Engineer: A glutamate ends the target chain, just after three aromatic residues in a row. The target is a DUF302 domain-containing protein, possibly one domain of it, and the binder is an antibody Fv.

The target sequence is: MEALDLLKRFDDLIKSIEIIEYNEEERVSKLKIRVLLFDNSILWVREVKIREKLIAYSYYWLRSNGKIIIGWDNAPHHREISTFPHHKHVGKNIEPSHETNLEDVLEFIHSFYFE

The starting Fv is: VH: EVQLVESGGGLVQPGGSLRLSCAASGFTVGLYNMNWVRQAPGKGLEWVGEIYSRAKGSTTHYAESVKGRFTISRDDSKNSLYLQMNSLKTEDTAVYYCARIPRRFFPGTNKRVLQSPWGQGTTVTVSS VL: DIVMTQTPLSLSVTPGQPASISCKSSQSLLYDDGNSRLNWVLQKPGQSPQRLIYETSNRDSGVPDRFSGSGSGTDFTLKISRVEAEDVGVYYCMQLYSLITFGQGTKLEIK

Co-folded model of the target and the binder:
């Protein structure tokens, strides 16, 4: 699983990984992972792929109390955003974000803590 | 464990060029800011420049004494850092170190992240 | 550029006696998290530089507690309570507030 191999490269950031859901049919895979970071914040990883192509993603970085720090997703609910359907949630706000992936998110979080 | 190993030093004439390499092991070089530091014979340490992590756009900064002549780059596929040195001067004669120099400390951080490895150095001699 | 000034540039110390090295920056190194971006680096004879103290006062792993760093803003001090033969080398302060610059170095020798 590519996500697990990628997460191993960020072991400096990660306390534990829990696979909540992994389903793979002939054409479609769905993945949900809970990543506990070293400071007890949480990264929720959700991916849907069709024929190895990432179609839908949701990466939500939460404080230990569950409040959103940043959430990146491409759910088509925010047509007003210039990067539609791609966007990010920063606290309670919705902001533009180019298409992203798990590696970009992990690198962002890593650079936030370790510079 | 984390390590840095420089190579590519040698003897070069003024006006010449040389490319130094720094191979990293035990960590992913693109996740950190990386630095070059030099030490002329019998002198103190002098910062040469740095390249920022991928997340910071891999932007580079240089000491005034080398700006325009030296270029830092990184090859993530080889986990390696480079220093391209052009228009070399006798004043560039030094031992060149690559180093990871963390700027911040967070309690509870993995001890590996707090490490500040320096390589063994590679010697550049610029002489006619 | 931030200029780092070390004093003294040379120390000759009898084993068991204290040593103190001063480092002054041309501008404040204090960050908004309350920490000053000042490290101490030791280069032992024939060796590569190695970090001794980070963020003013934190000893790196394996550094004896006879080493202590203090200061804030523009004025910083490294103290060795009892100098030992293995402490010989050149000590540099290093600022990481804006780019990186080093002090001139302080050479510590045993009398």
């Amino acid at each position: 699983m590519e996500a697990l191999d990628l997460l191993k490269r960020f072991d400096d950031l990660i306390k534990s990984i829990e696979i909540i859901e992994y389903n793979e049919e002939e054409r479609v895979s769905k993945l949900k992972i809970r990543v506990l970071l070293f400071d007890n914040s949480i990264l929720w990883v959700r991916e849907v792929k069709i024929r190895e192509k990432l179609i839908a993603y949701s990466y939500y970085w939460l404080r230990s109390n569950g409040k959103i720090i940043i959430g990146w997703d491409n759910a088509p609910h925010h047509r007003e955003i210039s990067t539609f359907p791609h966007h990010k949630h920063v606290g309670k706000n919705i902001e533009p974000s180019h298409e992203t992936n798990l590696e970009d998110v992990l690198e962002f979080i890593h650079s936030f803590y370790f510079e | 464990e984390v390590q840095l190993v420089e190579s590519g030093g040698g003897l070069v004439q003024p006006g010449g060029s040389l490319r130094l390499s720094c191979a990293a092991s035990g960590f992913t070089v693109g996740l950190y800011n990386m630095n070059w530091v030099r030490q002329a014979p019998g002198k103190g340490l002098e910062w040469v420049g740095e390249i920022y992590s991928r997340a910071k756009g891999s932007t580079t900064h240089y000491a005034e004494s080398v700006k325009g002549r030296f270029t830092i780059s990184r090859d993530d596929s080889k986990n390696s850092l480079y220093l391209q040195m052009n228009s070399l001067k006798t004043e560039d004669t030094a031992v060149y170190y690559c180093a990871r120099i963390p700027r911040r400390f967070f309690p509870g951080t993995n001890k590996r992240v707090l490490q500040s490895p320096w390589g063994q150095g590679t010697t550049v001699t610029v002489s006619s | 550029d931030i200029v780092m000034t070390q004093t003294p540039l040379s120390l000759s110390v009898t084993p068991g006696q204290p040593a103190s090295i001063s480092c002054k920056s041309s501008q404040s190194l204090l960050y908004d998290d309350g920490n000053s971006r000042l490290n101490w680096v030791l280069q032992k004879p024939g060796q590569s530089p190695q970090r001794l103290i980070y963020e003013t006062s934190n000893r790196d792993s394996g550094v004896p507690d006879r080493f202590s760093g203090s200061g804030s803003g523009t004025d910083f001090t490294l103290k060795i309570s009892r100098v030992e033969a293995e402490d010989v080398g050149v000590y540099y302060c290093m600022q990481l507030y804006s780019l990186i610059t080093f002090g001139q170095g302080t050479k510590l020798e045993i009398k």

Analyst: That glutamate is E115, with numbering sequential along each chain rather than following an antibody scheme. Every structure and binding effect we discuss is computed, not measured.

Engineer: What happens with heavy-chain N33A? That CDR-H1 asparagine only grazes target E115.

Analyst: The design scores above the start and becomes the running best. The alanine rests against E115 and hydrogen-bonds to it through its backbone, and heavy-chain S53 adds another backbone bond. The shorter side chain probably lets the glutamate come closer.

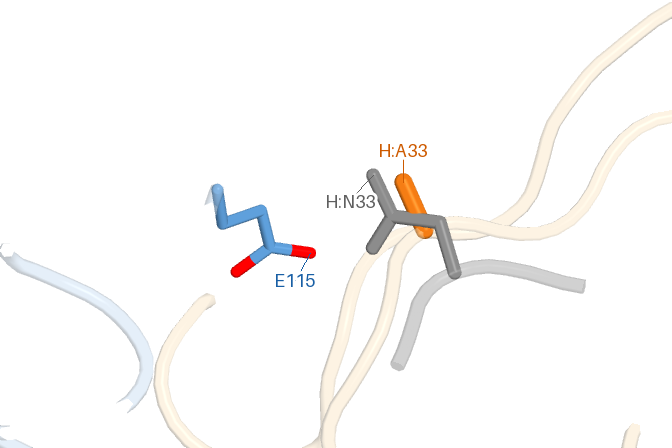
Heavy-chain N33A is shown beside target E115, with the old side chain gray, the new one orange and the target blue. Throughout, dashed lines are the polar contacts of just the one model drawn; the text goes by what most predictions agree on, which may be fewer bonds.

Engineer: And heavy-chain R112Y, in CDR-H3? The arginine makes only slight contact with target D12.

Analyst: It is predicted to be harmful, so arginine stays. Tyrosine lies against target D12 and F38 and bonds to the backbone of I14 and K15. Heavy-chain L114 gains a contact, but T109, N110 and V113 each lose one, suggesting that the ring displaces its loop neighbors.

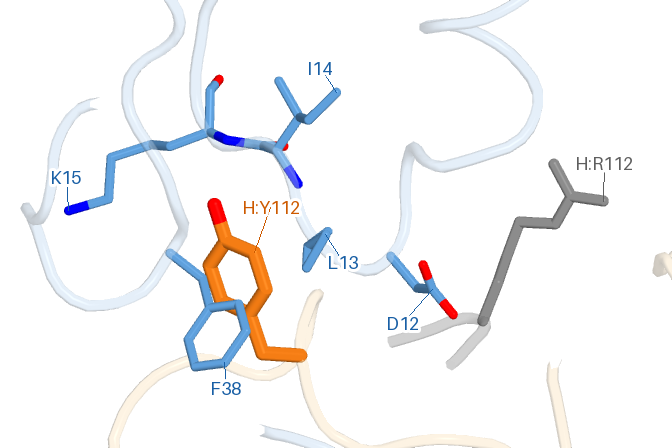
Heavy-chain R112Y is shown with target D12, L13, I14, K15 and F38, the old binder overlaid on the new pose.

Engineer: In CDR-H2, heavy-chain K56 leans on target E115. How does K56F fare?

Analyst: It scores far below the running best and is dropped. The binder cannot be placed reliably, so there are no new contacts to interpret. A flexible, positive lysine plausibly suits the acidic chain end better than a rigid hydrophobic ring.

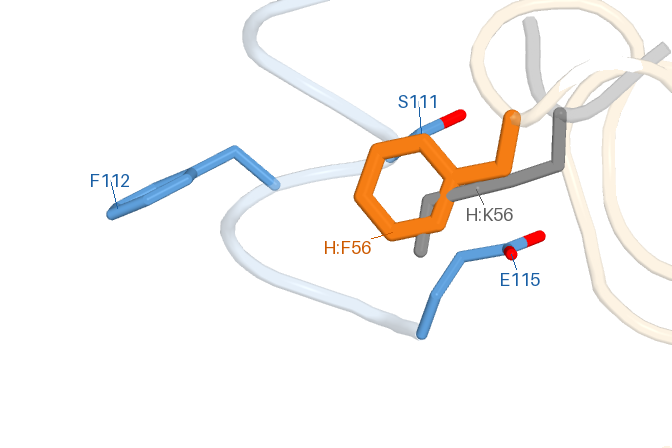
Heavy-chain K56F is shown with target S111, F112 and E115.

Engineer: What about heavy-chain V113K, where the CDR-H3 valine sits against target D12 and F114?

Analyst: That is expected to reduce affinity, and valine remains. Lysine keeps both contacts, adding a salt bridge to D12 and a hydrogen bond to target H110. However, heavy-chain A33 loses its bond to target E115, R104 leaves E115, and F106 leaves target F38. Those losses may outweigh the gains.

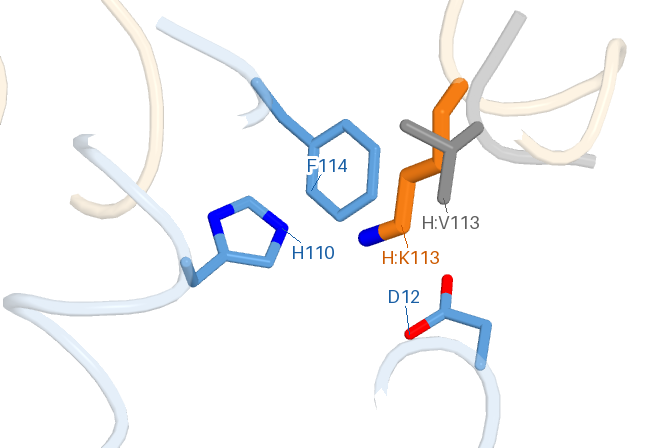
Heavy-chain V113K is shown with target D12, H110 and F114.

Engineer: Heavy-chain R104, also in CDR-H3, touches target E115. What does R104Y do?

Analyst: It scores below the running best and is not kept. Tyrosine still touches E115, so the contacts do not explain the drop. Losing a positive charge near the glutamate may matter.

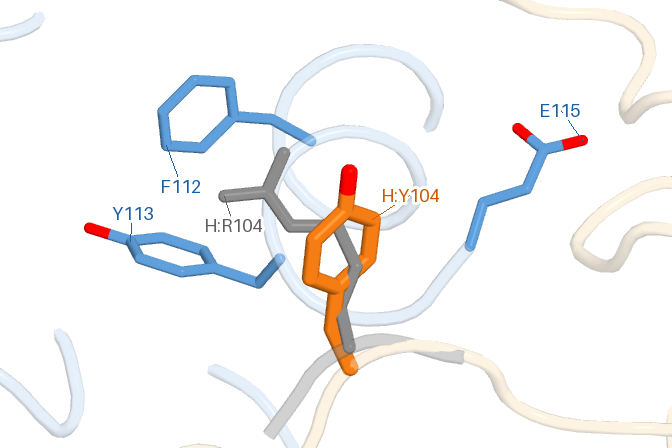
Heavy-chain R104Y is shown with target F112, Y113 and E115.

Engineer: Further along that loop, heavy-chain G108 just brushes target F38. How about G108F?

Analyst: The mutation is predicted to be severely damaging, so glycine stays. The ring reaches target F38 and D39, while heavy-chain A33 loses its backbone bond to E115. Such bulk may alter how the loop seats the binder.

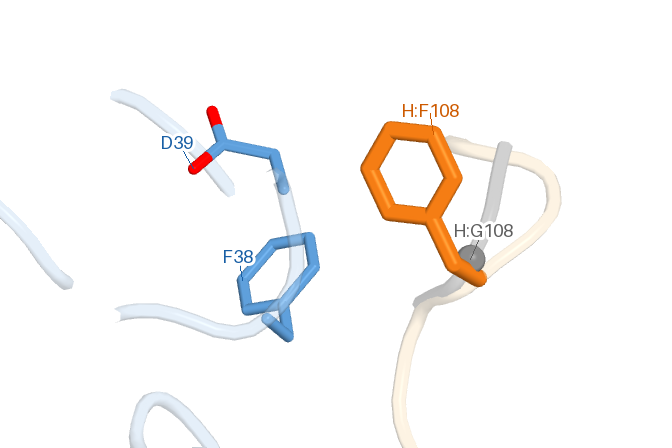
Heavy-chain G108F is shown with target F38 and D39.

Engineer: Next door, heavy-chain T109 rests on target F114. What comes of T109L?

Analyst: It is predicted to be harmful and is set aside. Leucine contacts both target F38 and F114, but heavy-chain A33 and R104 lose their hold on E115. The extra hydrophobic contact seems to come at the expense of the fit around the chain end.

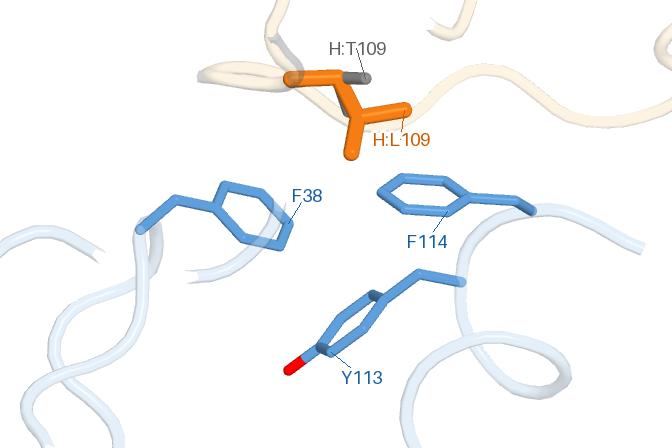
Heavy-chain T109L is shown with target F38, Y113 and F114.

Engineer: One design pairs heavy-chain L31F and R54K. In CDR-H1, L31 nestles against target F10, E107 and H110, with a backbone bond to H110. In CDR-H2, R54 forms a salt bridge with E107. What is the result?

Analyst: The pair scores far below the running best, and neither is kept. No trustworthy binding arrangement emerges. The ring may crowd the target helix, or lysine may pair less well with E107, but the effects cannot be separated.

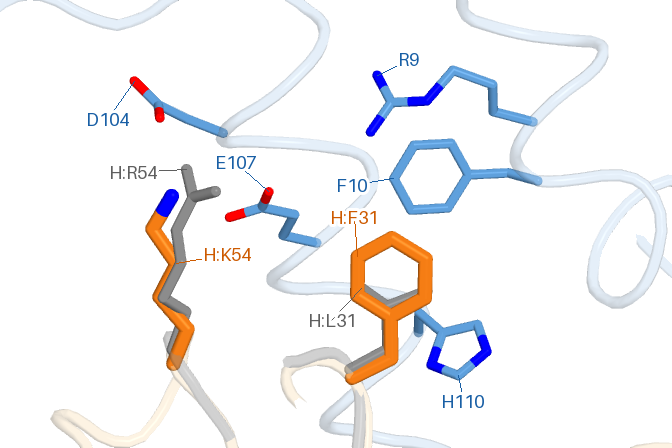
Heavy-chain L31F and R54K are shown with target R9, F10, D104, E107 and H110.

Engineer: And heavy-chain G108V with V113H? The glycine skims target F38, and the valine meets target D12 and F114.

Analyst: Together they are predicted to be tolerated, scoring about level, so the running best stands. Heavy-chain V108 contacts F38, and H113 keeps only F114. Elsewhere, heavy-chain F106 and N110 gain contacts while L31 and T109 lose some, so the changes may cancel.

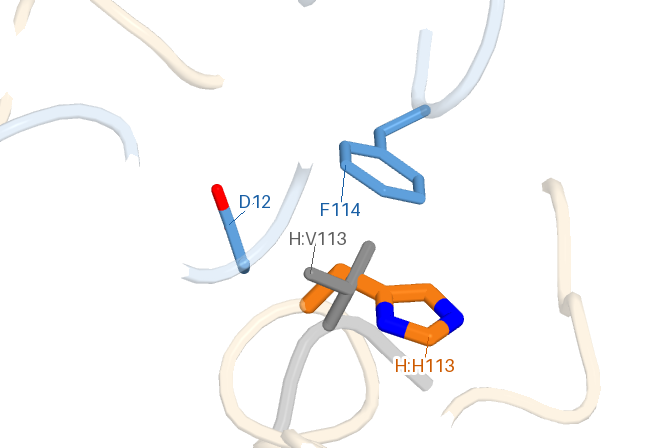
Heavy-chain V113H is shown with target D12 and F114.

Engineer: Heavy-chain Y52, in CDR-H2, hardly reaches target E115. What about Y52R?

Analyst: It is expected to enhance affinity and joins N33A in the running best. Arginine forms a salt bridge with E115, and heavy-chain R104 moves from E115 to target F112. Heavy-chain K56 also leaves E115, and A33 loses its backbone bond. The charge pair apparently more than compensates, so that bond is not indispensable.

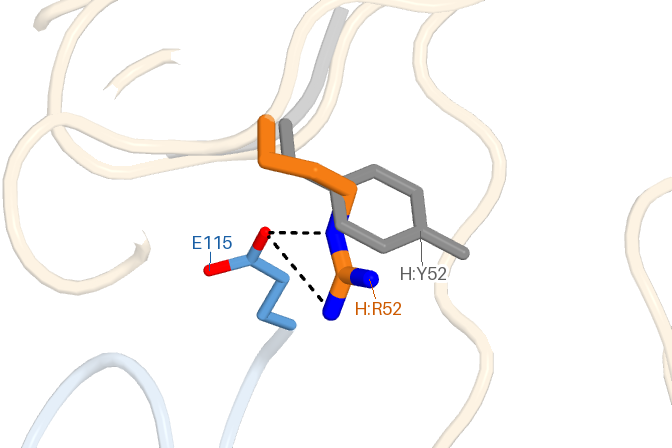
Heavy-chain Y52R is shown with target E115.

Engineer: In the same loop, heavy-chain A55 lies against target E107. How does A55H compare?

Analyst: It scores far below the new running best, and alanine stays. Histidine spreads across target E107, F108 and S111, and heavy-chain Y32 and K56 gain contacts, while R104 leaves target F112. The contacts do not explain so large a fall, though the ring may be too big so close to the helix.

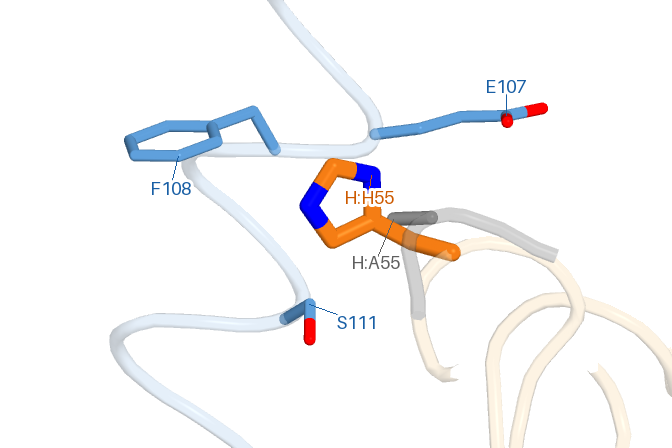
Heavy-chain A55H is shown with target E107, F108 and S111.

Engineer: Back in CDR-H3, heavy-chain F106 presses against target F38 and Y113. What does F106W do?

Analyst: It is predicted to be harmless but no real improvement, so phenylalanine remains. Tryptophan retains both partners, reaches target F114 and bonds to the backbone of Y113. Either ring seems to satisfy this aromatic patch.

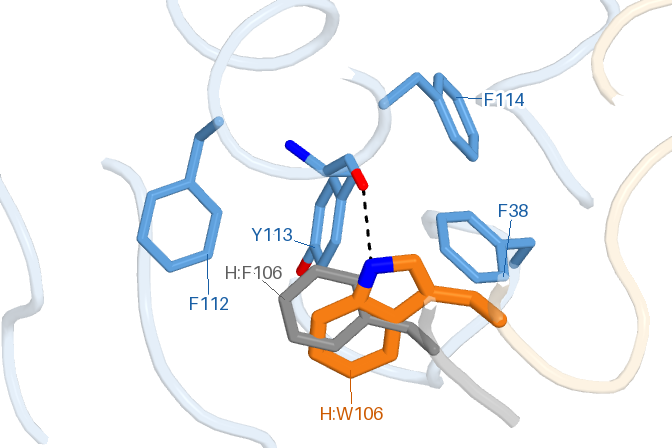
Heavy-chain F106W is shown with target F38, F112, Y113 and F114.

Engineer: What about heavy-chain F105V with N110R, in the same loop? F105 has no consistent target contact, and N110 only grazes target D12.

Analyst: The pair is predicted to be advantageous, and both enter the running best. Valine likewise finds no steady partner, while arginine lies against D12 and hydrogen-bonds to the backbone of target D11 and I14. Heavy-chain Y32, S53 and R103 gain contacts with target F114, S111 and E115, respectively. Arginine's reach is a plausible cause, but neither mutation appears alone, so the credit stays with the pair.

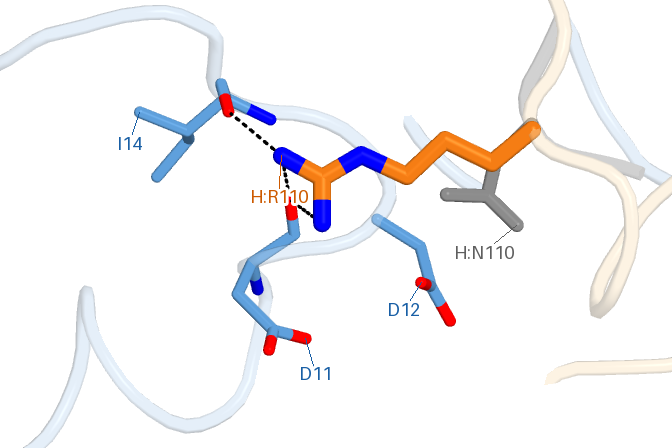
Heavy-chain N110R is shown with target D11, D12 and I14.

Engineer: And heavy-chain F106D, replacing the ring that meets target F38 and Y113?

Analyst: That is predicted to be highly damaging and is not kept. Aspartate makes no lasting contact, the binder shifts, and heavy-chain L31, Y32 and S53 lose contacts, although K56 and R104 gain some. A small charged group probably cannot cover the hydrophobic patch as either aromatic ring does.

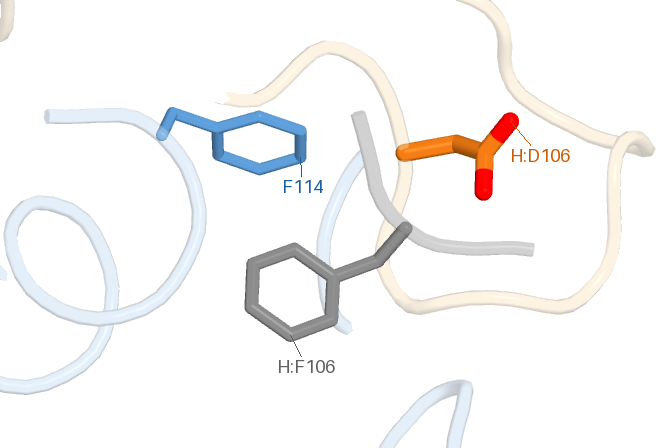
Heavy-chain F106D is shown with target F114, the old binder overlaid on the new pose.

Engineer: Which design is best overall?

Analyst: The one carrying heavy-chain N33A, Y52R, F105V and N110R. It scores far above the start, and its interface is predicted with confidence.

Its sequence is: VH: EVQLVESGGGLVQPGGSLRLSCAASGFTVGLYAMNWVRQAPGKGLEWVGEIRSRAKGSTTHYAESVKGRFTISRDDSKNSLYLQMNSLKTEDTAVYYCARIPRRVFPGTRKRVLQSPWGQGTTVTVSS VL: DIVMTQTPLSLSVTPGQPASISCKSSQSLLYDDGNSRLNWVLQKPGQSPQRLIYETSNRDSGVPDRFSGSGSGTDFTLKISRVEAEDVGVYYCMQLYSLITFGQGTKLEIK

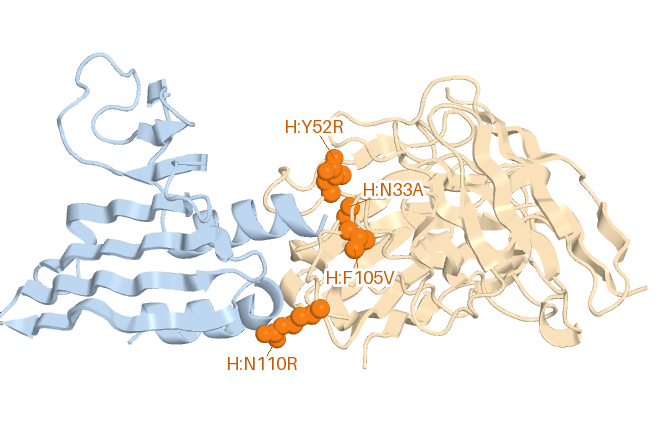
The whole final complex is shown with the target pale blue, the binder pale orange and side chains that differ from the start as orange spheres.

Engineer: So what does this target want from a binder?

Analyst: The predictions favor an interface carried by heavy-chain loops, with no steady light-chain contact. Around target E115, they favor space and positive charge: a small heavy-chain A33, a salt bridge from R52, hydrogen bonds from S53 and the R103 backbone, and basic K56 and R104 nearby. Heavy-chain arginines also meet the other acidic spots, R54 at target E107, and R110 and R112 around target D12.

Target F38 and Y113 call for an aromatic ring at heavy-chain 106, while the modestly sized heavy-chain L31, A55, T109 and V113 complete the fit. The predictions argue against rings at heavy-chain 55, 56, 104, 108 and 112, leucine at 109, aspartate at 106 and lysine at 113. Several of those add local contacts yet score lower, so a side chain is best judged by its effect on the whole interface.